The target was a DUF2922 domain-containing protein from Lactobacillaceae.

Target sequence: MKQLQLKFHTSEGKSKTLSVNYVDQELTGDQVKSTMEKIAATKIFIKGGVHLYDVPVSAKYVERTETPLFGDDAGTETPAPTPEVPAGR

Starting binder sequence: SEERLMRNLELFFQFWMHLEMLAEKYPNDKEFKRLKAEFIAAFTRLGEIEQKAKPGDEKKIEKGVEELKSLIRAFAKNLPGLKVVEIDVRLISQ

Predicted structure:
């Protein structure tokens, strides 16, 4: 099940990401953006005078996969990726 | 306690996301519309209390948090489409 990650800019222009679990897996970009705009309009997420979720920027589904290489779970492993694959890829 | 409040607010944000998306699936469900309106009103009240919070207002904030949790439980109990998000409700209901 994919996690939905919502990126906002704060009222200071910094990036803030909200991660949503247990979400509908087939949301469209328009549905997500519209809802982010409604929630940002409440101005409710304030910390130290800064609106944390002020302007919707982007949204994406994120999925993490664990591949056991060693130990009792190794029988379900997939081929190991190159260990030095850059995190920024 | 500020960290706990922000965590609760983020969970309520997640729940609002689900409500808006479910509204498109059930546009004529009167109970859904009523509960959604109550949730948004309660969330707005909590936001106003939190913005003006002073030492000693913790009880008001906790009451607002519990009101929102109660509304989420009402959604989960009365609306079959929300069973997909029961895990979020279970986290808040603790």
């Amino acid at each position: 099940m994919k996690q939905l990650q919502l990126k906002f800019h704060t009222s200071e222009g910094k990036s803030k990401t909200l991660s949503v679990n247990y979400v509908d897996q087939e949301l469209t970009g328009d549905q997500v953006k519209s809802t982010m705009e409604k929630i940002a309009a409440t101005k409710i997420f304030i910390k130290g005078g800064v609106h944390l979720y002020d302007v919707p920027v982007s949204a994406k589904y994120v999925e993490r996969t664990e591949t056991p290489l060693f130990g009792d779970d190794a029988g379900t492993e997939t081929p190991a990726p190159t260990p030095e694959v850059p995190a920024g890829r | 306690s500020e960290e706990r409040l922000m965590r609760n607010l983020e969970l309520f944000f997640q729940f609002w996301m689900h409500l808006e998306m479910l509204a498109e699936k059930y546009p004529n469900d009167k109970e859904f519309k009523r509960l959604k309106a109550e949730f948004i009103a309660a969330f707005t009240r909590l936001g106003e209390i939190e913005q003006k919070a002073k030492p000693g207002d913790e009880k008001k904030i906790e009451k607002g948090v519990e009101e929102l949790k109660s509304l989420i439980r009402a959604f989960a109990k009365n609306l079959p489409g929300l069973k997909v998000v029961e895990i979020d409700v279970r986290l808040i209901s603790q």

All structures and binding outcomes described here were computed, and none was measured.

In the first round, W16Y+E50I was predicted to be helpful. On binder helix 1, W16 had rested against target I39 and T42, whereas the smaller tyrosine kept only I39. On helix 2, E50 had grazed target I46, and isoleucine found no lasting partner. Binder M6 also came to lie against target L52. These contacts did not readily explain the gain, and neither edit could be credited alone. Both were carried forward in the parent sequence.

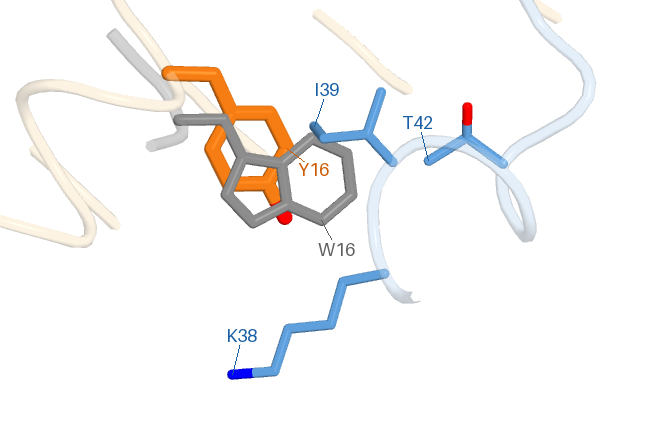
W16Y beside target K38, I39 and T42, with the old side chain in gray, the new one in orange and target residues in blue. In every panel, a dashed line is a polar contact in that particular model; the discussion ignores those that don't recur across predictions.

With L9W, the design was predicted to bind more weakly than the parent sequence. L9, on binder helix 1, had packed against target F45. The variant could not be placed reliably on the target, so its contacts were unknown, although the bulky indole may have been too large for a space that suited leucine.

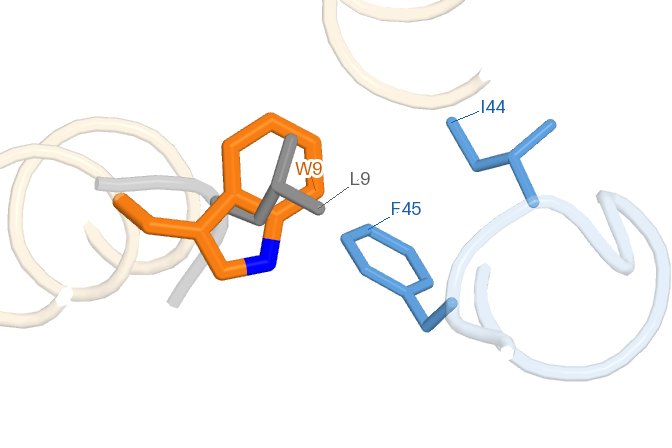
L9W with target I44 and F45.

The next round, M21F+E24Q on helix 1, left predicted binding about the same. Phenylalanine retained the methionine's contacts with target V23 and L27 and also reached L4 and T35, while glutamine preserved the glutamate's hydrogen bond to target Q31. Binder V84 additionally met target Y22. The wider packing brought no net benefit, and the pair was not retained.

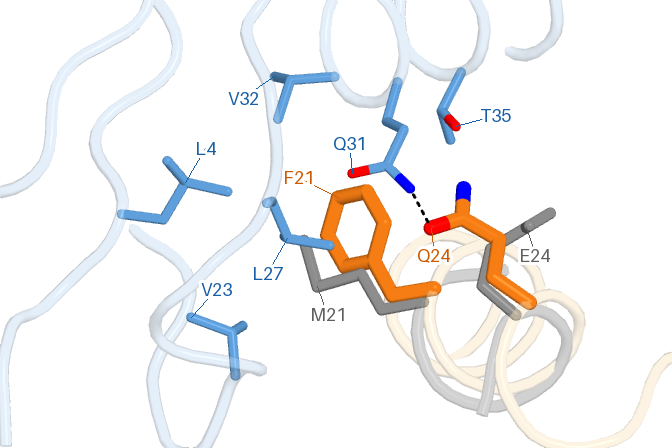
M21F+E24Q among target L4, V23, L27, Q31 and T35.

H18M was predicted to be harmful. In the parent sequence, this helix 1 histidine lay against target V20 and Y22 and formed a hydrogen bond with the backbone of N21. Methionine lacks both the flat ring and its polar nitrogens, which may account for the loss, but the modelled arrangement was too uncertain to confirm this.

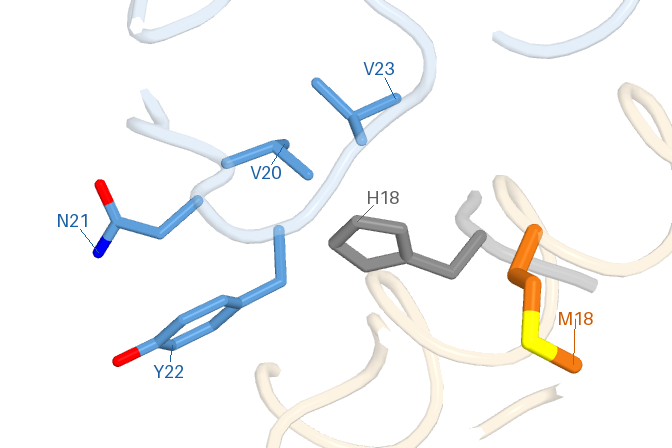
H18M near target V20, N21, Y22 and V23.

The variant Q14E+G47L was predicted to bind far more weakly. Q14, on helix 1, had contacted target L18 and hydrogen-bonded to the backbone of S19, while G47, on helix 2, lay just within reach of target I44. Glutamate would remove an amide donor and bring a charge close to the target strand, and leucine could crowd I44. With no dependable pose for the variant, either explanation remained possible.

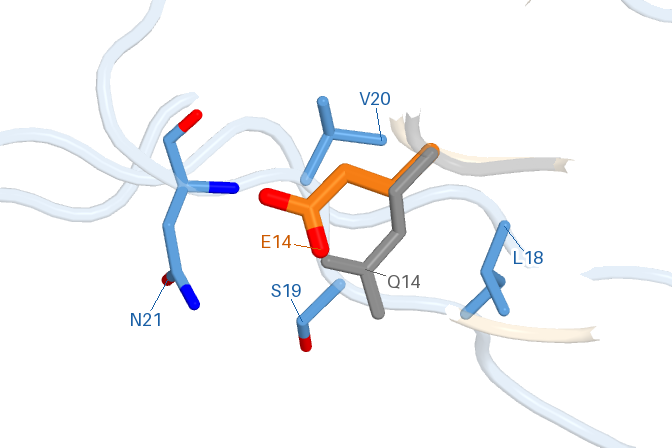
Q14E along target L18 to N21, with the variant laid onto the pose of the parent sequence.

Weaker binding was also predicted for E20W. This helix 1 glutamate had packed against target T35 and formed a salt bridge with K38. Tryptophan could not supply that charge and would need considerably more room, but its position was unresolved, so the effects of charge and size could not be separated.

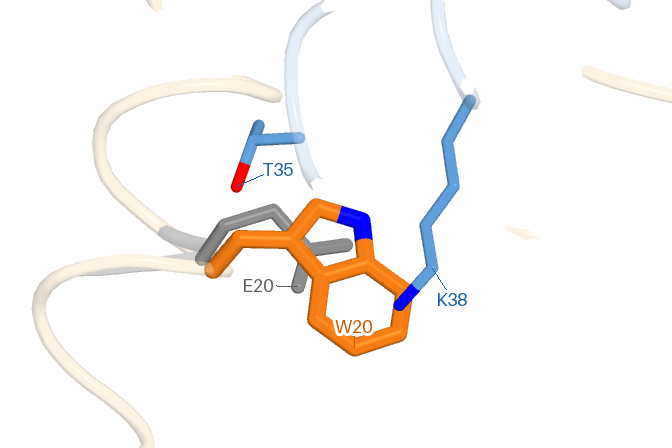
E20W with target T35 and K38.

E24I was predicted to be very helpful and became part of the parent sequence. The helix 1 glutamate had hydrogen-bonded to target Q31, whereas isoleucine packed against the target's loop residue L27. Binder Q14 also gained a hydrogen bond to the backbone of target N21, and binder M21 reached target Q25. Because the edit was made alone, the gain belonged to it, suggesting that nonpolar packing against this loop was worth more than the polar contact it replaced.

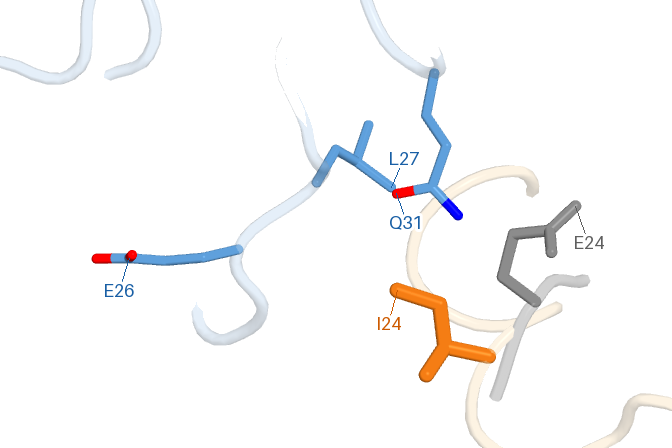
E24I beside target E26, L27 and Q31.

In the following round, Q14V+I24E was predicted to be very harmful. Valine stayed against target V20 but could not make the glutamine's hydrogen bond to the N21 backbone. The restored glutamate left target L27 and returned to Q31. Binder F13 and M17 lost contact with target L6 and V20, respectively, although binder E20 regained its salt bridge with target K38. Reversing E24I could plausibly explain the decline by itself, leaving the cost of Q14V unclear.

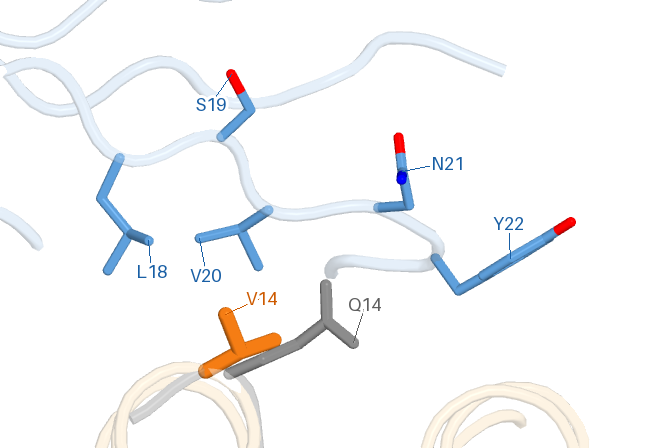
Q14V along target L18 to Y22.

Y16M+F43M gave a design predicted to bind much more weakly. Y16 on helix 1 and F43 on helix 2 had both pressed against target I39, with F43 also covering I44. The methionines only brushed target T35 and I44, respectively. The rings probably offered a broad, firm surface that flexible side chains could not reproduce, although their individual contributions were not isolated.

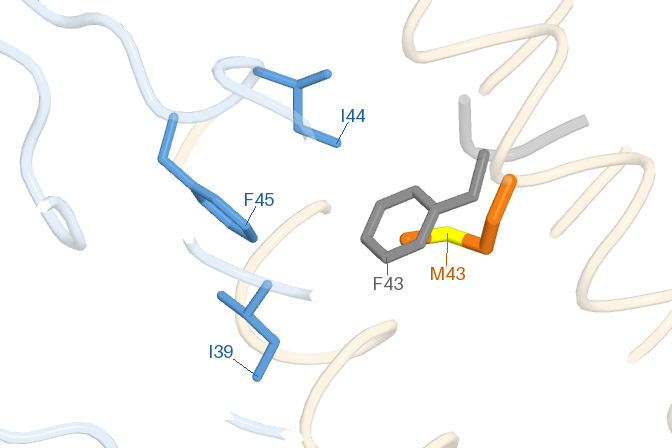
F43M with target I39, I44 and F45.

On its own, F13Q was predicted to be very harmful. From helix 1, F13 had reached into a hydrophobic cluster formed by target L6, F8, L18, I39 and F45. Glutamine retained F45 and both touched and hydrogen-bonded to target Y53, but the binder shifted, and its E2 and M6 lost their contacts with target K47, G48 and L52. The new polar bond apparently could not compensate for a ring that held the binder in place.

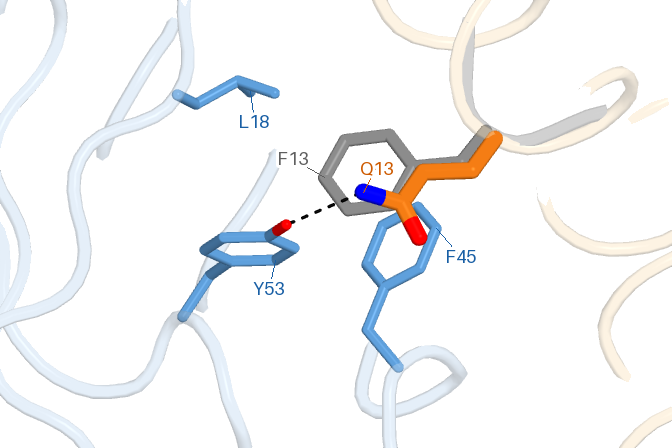
F13Q near target L18, F45 and Y53, with the old binder laid onto the new pose.

Far weaker binding was predicted for L9M+I87T. On helix 1, L9 had lain against target I44 and F45, whereas methionine made no persistent contact. On helix 4, threonine continued to touch target Y22, as isoleucine had. Binder E2 and M6 again lost their loop contacts, despite added packing farther along helix 1. The pattern pointed toward position 9, but a cost from the more polar threonine could not be excluded.

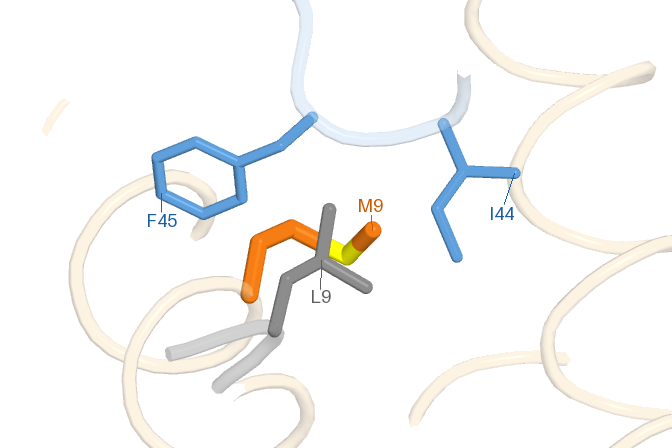
L9M beside target I44 and F45.

The pair F13N+Q51K was predicted to be very harmful. Of the target cluster around binder F13, the short, polar asparagine kept only F45. On helix 2, Q51 had packed against target K43 and hydrogen-bonded to its backbone, while lysine found no stable partner. The binder moved on the target, as it had with F13Q, so loss of the ring was probably responsible for at least part of the decline.

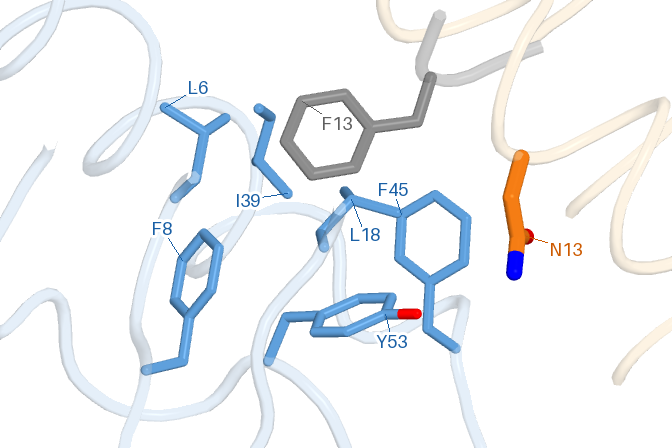
F13N among target L6, F8, L18, I39, F45 and Y53.

With M21N+L46M, the binder was predicted to bind more weakly. Asparagine on helix 1 still reached target V23 and L27 but lost Q25, and methionine on helix 2 failed to maintain the leucine's contact with target I44. Placing an amide against nonpolar side chains and loosening the packing at I44 were both plausible costs.

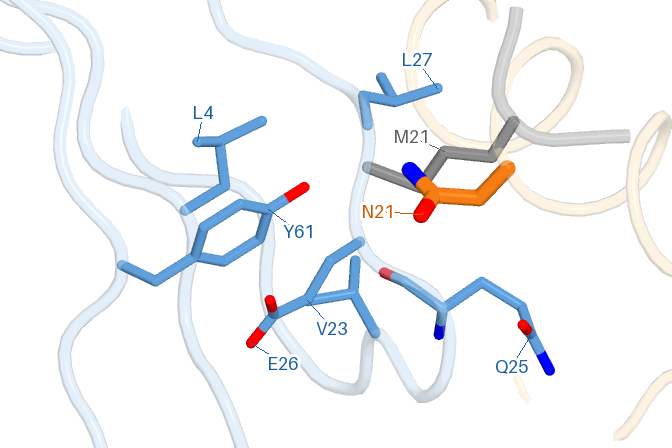
M21N near target L4, V23, Q25 and L27.

F13W+H18Y, both on helix 1, was predicted to be harmful. Tryptophan kept target I39 and F45 and added K38, but no longer reached the strand residues L6, F8 and L18. Tyrosine lay against target Y22 without the histidine's hydrogen bond to the N21 backbone. Both positions remained aromatic, which suggested that ring shape at 13, hydrogen bonding at 18, or both also mattered.

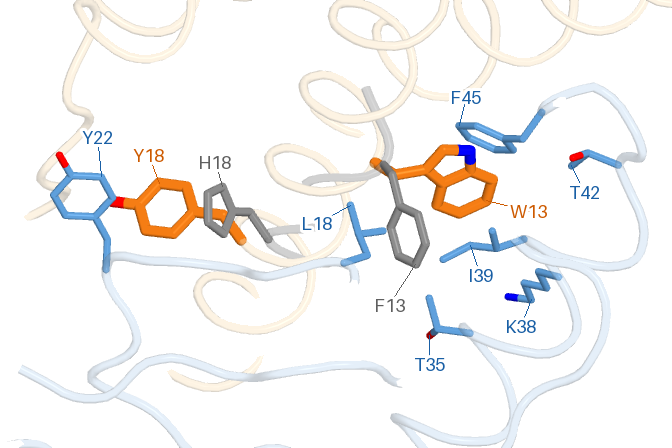
F13W+H18Y with target L18, Y22, K38, I39 and F45.

The variant F13R+I24V was predicted to bind far more weakly. Arginine retained only target F45, and the shorter valine touched target Q31 instead of L27. The binder again changed position, with its E2 and M6 losing their loop contacts. A charged group would be costly to bury where F13 had sat, in keeping with the earlier polar replacements, though the valine may have contributed as well.

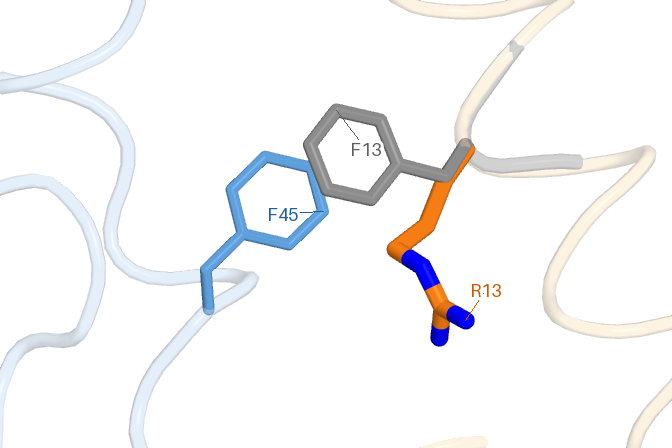
F13R beside target F45, with the old binder laid onto the new pose.

I87R was predicted to be harmless, but offered no gain and was not kept. The helix 4 isoleucine had rested on target Y22, whereas arginine merely skimmed N21. Nearby, binder Q14 lost its hydrogen bond to target N21 and touched L18, while binder H18 met target V20. Packing between position 87 and target Y22 therefore seemed dispensable.

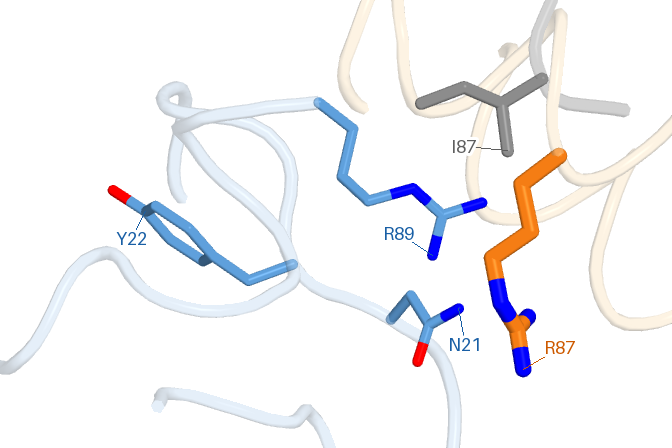
I87R with target N21, Y22 and R89.

Y16W+D88Y was predicted to bind much more tightly, and both edits entered the parent sequence. On helix 1, tryptophan extended the tyrosine's contact with target I39 to T35 and K38. On helix 4, D88 had lacked a regular partner, and tyrosine only lightly touched target V20, N21 and Y22. Binder H18 and F43 gained packing against target V20 and T42, respectively, while binder E2 and Q14 lost hydrogen bonds to the target backbone. Broader coverage of the target helix was a plausible benefit, but tryptophan could not be credited alone, particularly as its removal had been part of a helpful pair in the first round.

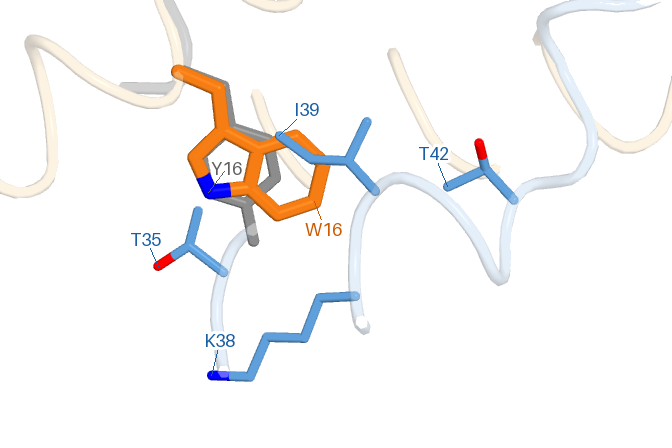
Y16W against target T35, K38, I39 and T42.

For W16F+E20M, both on helix 1, the prediction was weaker binding, and the parent sequence was retained. Phenylalanine kept target T35 but lost K38 and I39, while methionine touched target L27 and T35 just as glutamate had. Binder F43 also withdrew from target T42 and I44. Reduced coverage by the smaller ring was a reasonable explanation, although removal of the charge at position 20 may have mattered too.

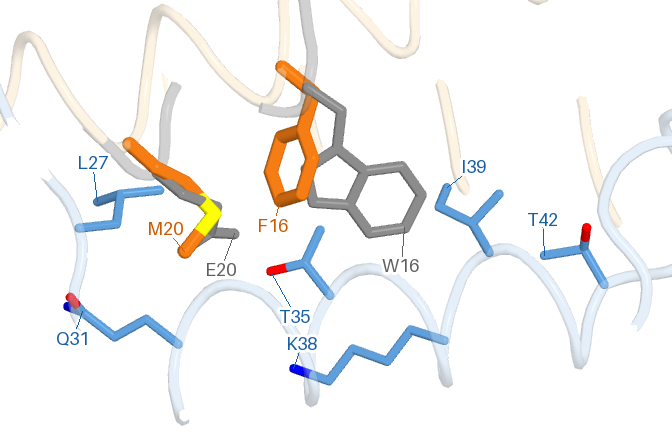
W16F+E20M among target L27, T35, K38, I39 and T42.

The best design overall was the one produced by Y16W+D88Y. Because position 16 had returned to tryptophan, it differed from the start by E24I+E50I+D88Y, and it was predicted to bind far more tightly than the start, with a confidently modelled interface.

Final binder sequence: SEERLMRNLELFFQFWMHLEMLAIKYPNDKEFKRLKAEFIAAFTRLGEIIQKAKPGDEKKIEKGVEELKSLIRAFAKNLPGLKVVEIYVRLISQ

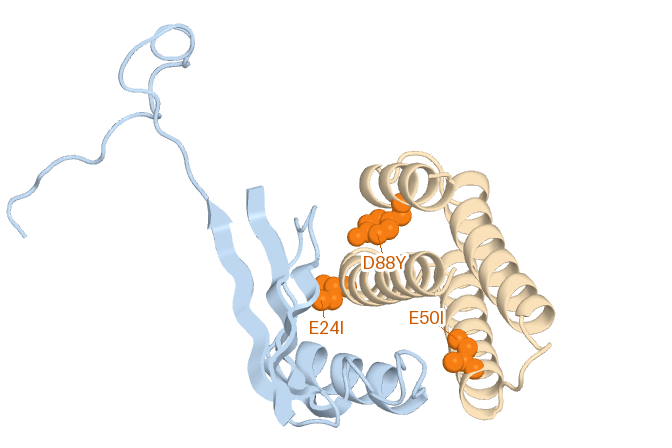
The whole final complex, with the target in pale blue, the binder in pale orange and the side chains that differ from the start as orange spheres.

Taken together, the predictions favored a largely hydrophobic face on binder helix 1, centered on a phenylalanine at position 13 that sat among target L6, F8, L18, I39, F45 and Y53. They also favored leucine at 9, against target I44 and F45, and isoleucine at 24, beside the target loop, where it met L27 when introduced and Q25 in the final model. Tryptophan at 16, accompanied by tyrosine at 88, gave the best result. Binder M17 packed against target L6, V20, V32 and T35, and position 21 accommodated methionine or, alongside E24Q, phenylalanine. From helix 2, the nonpolar F43, L46 and I50 gathered around target I44.

Polar binder residues bordered this core in the final model: H18 and Q51 hydrogen-bonded to the target backbone at N21 and T42, E10 bonded to target Y53, and K25 paired with target D24. Binder position 87 tolerated a charge. The predictions argued most directly against a polar residue at 13, tryptophan at 9 or 20, methionine at 18 and glutamate at 24. Less certainly, because the edits came in pairs, they disfavored replacing Q14 or Q51, enlarging F13 or G47, making position 21 polar, and substituting flexible methionine for the leucines and aromatic rings at 9, 16, 43 and 46.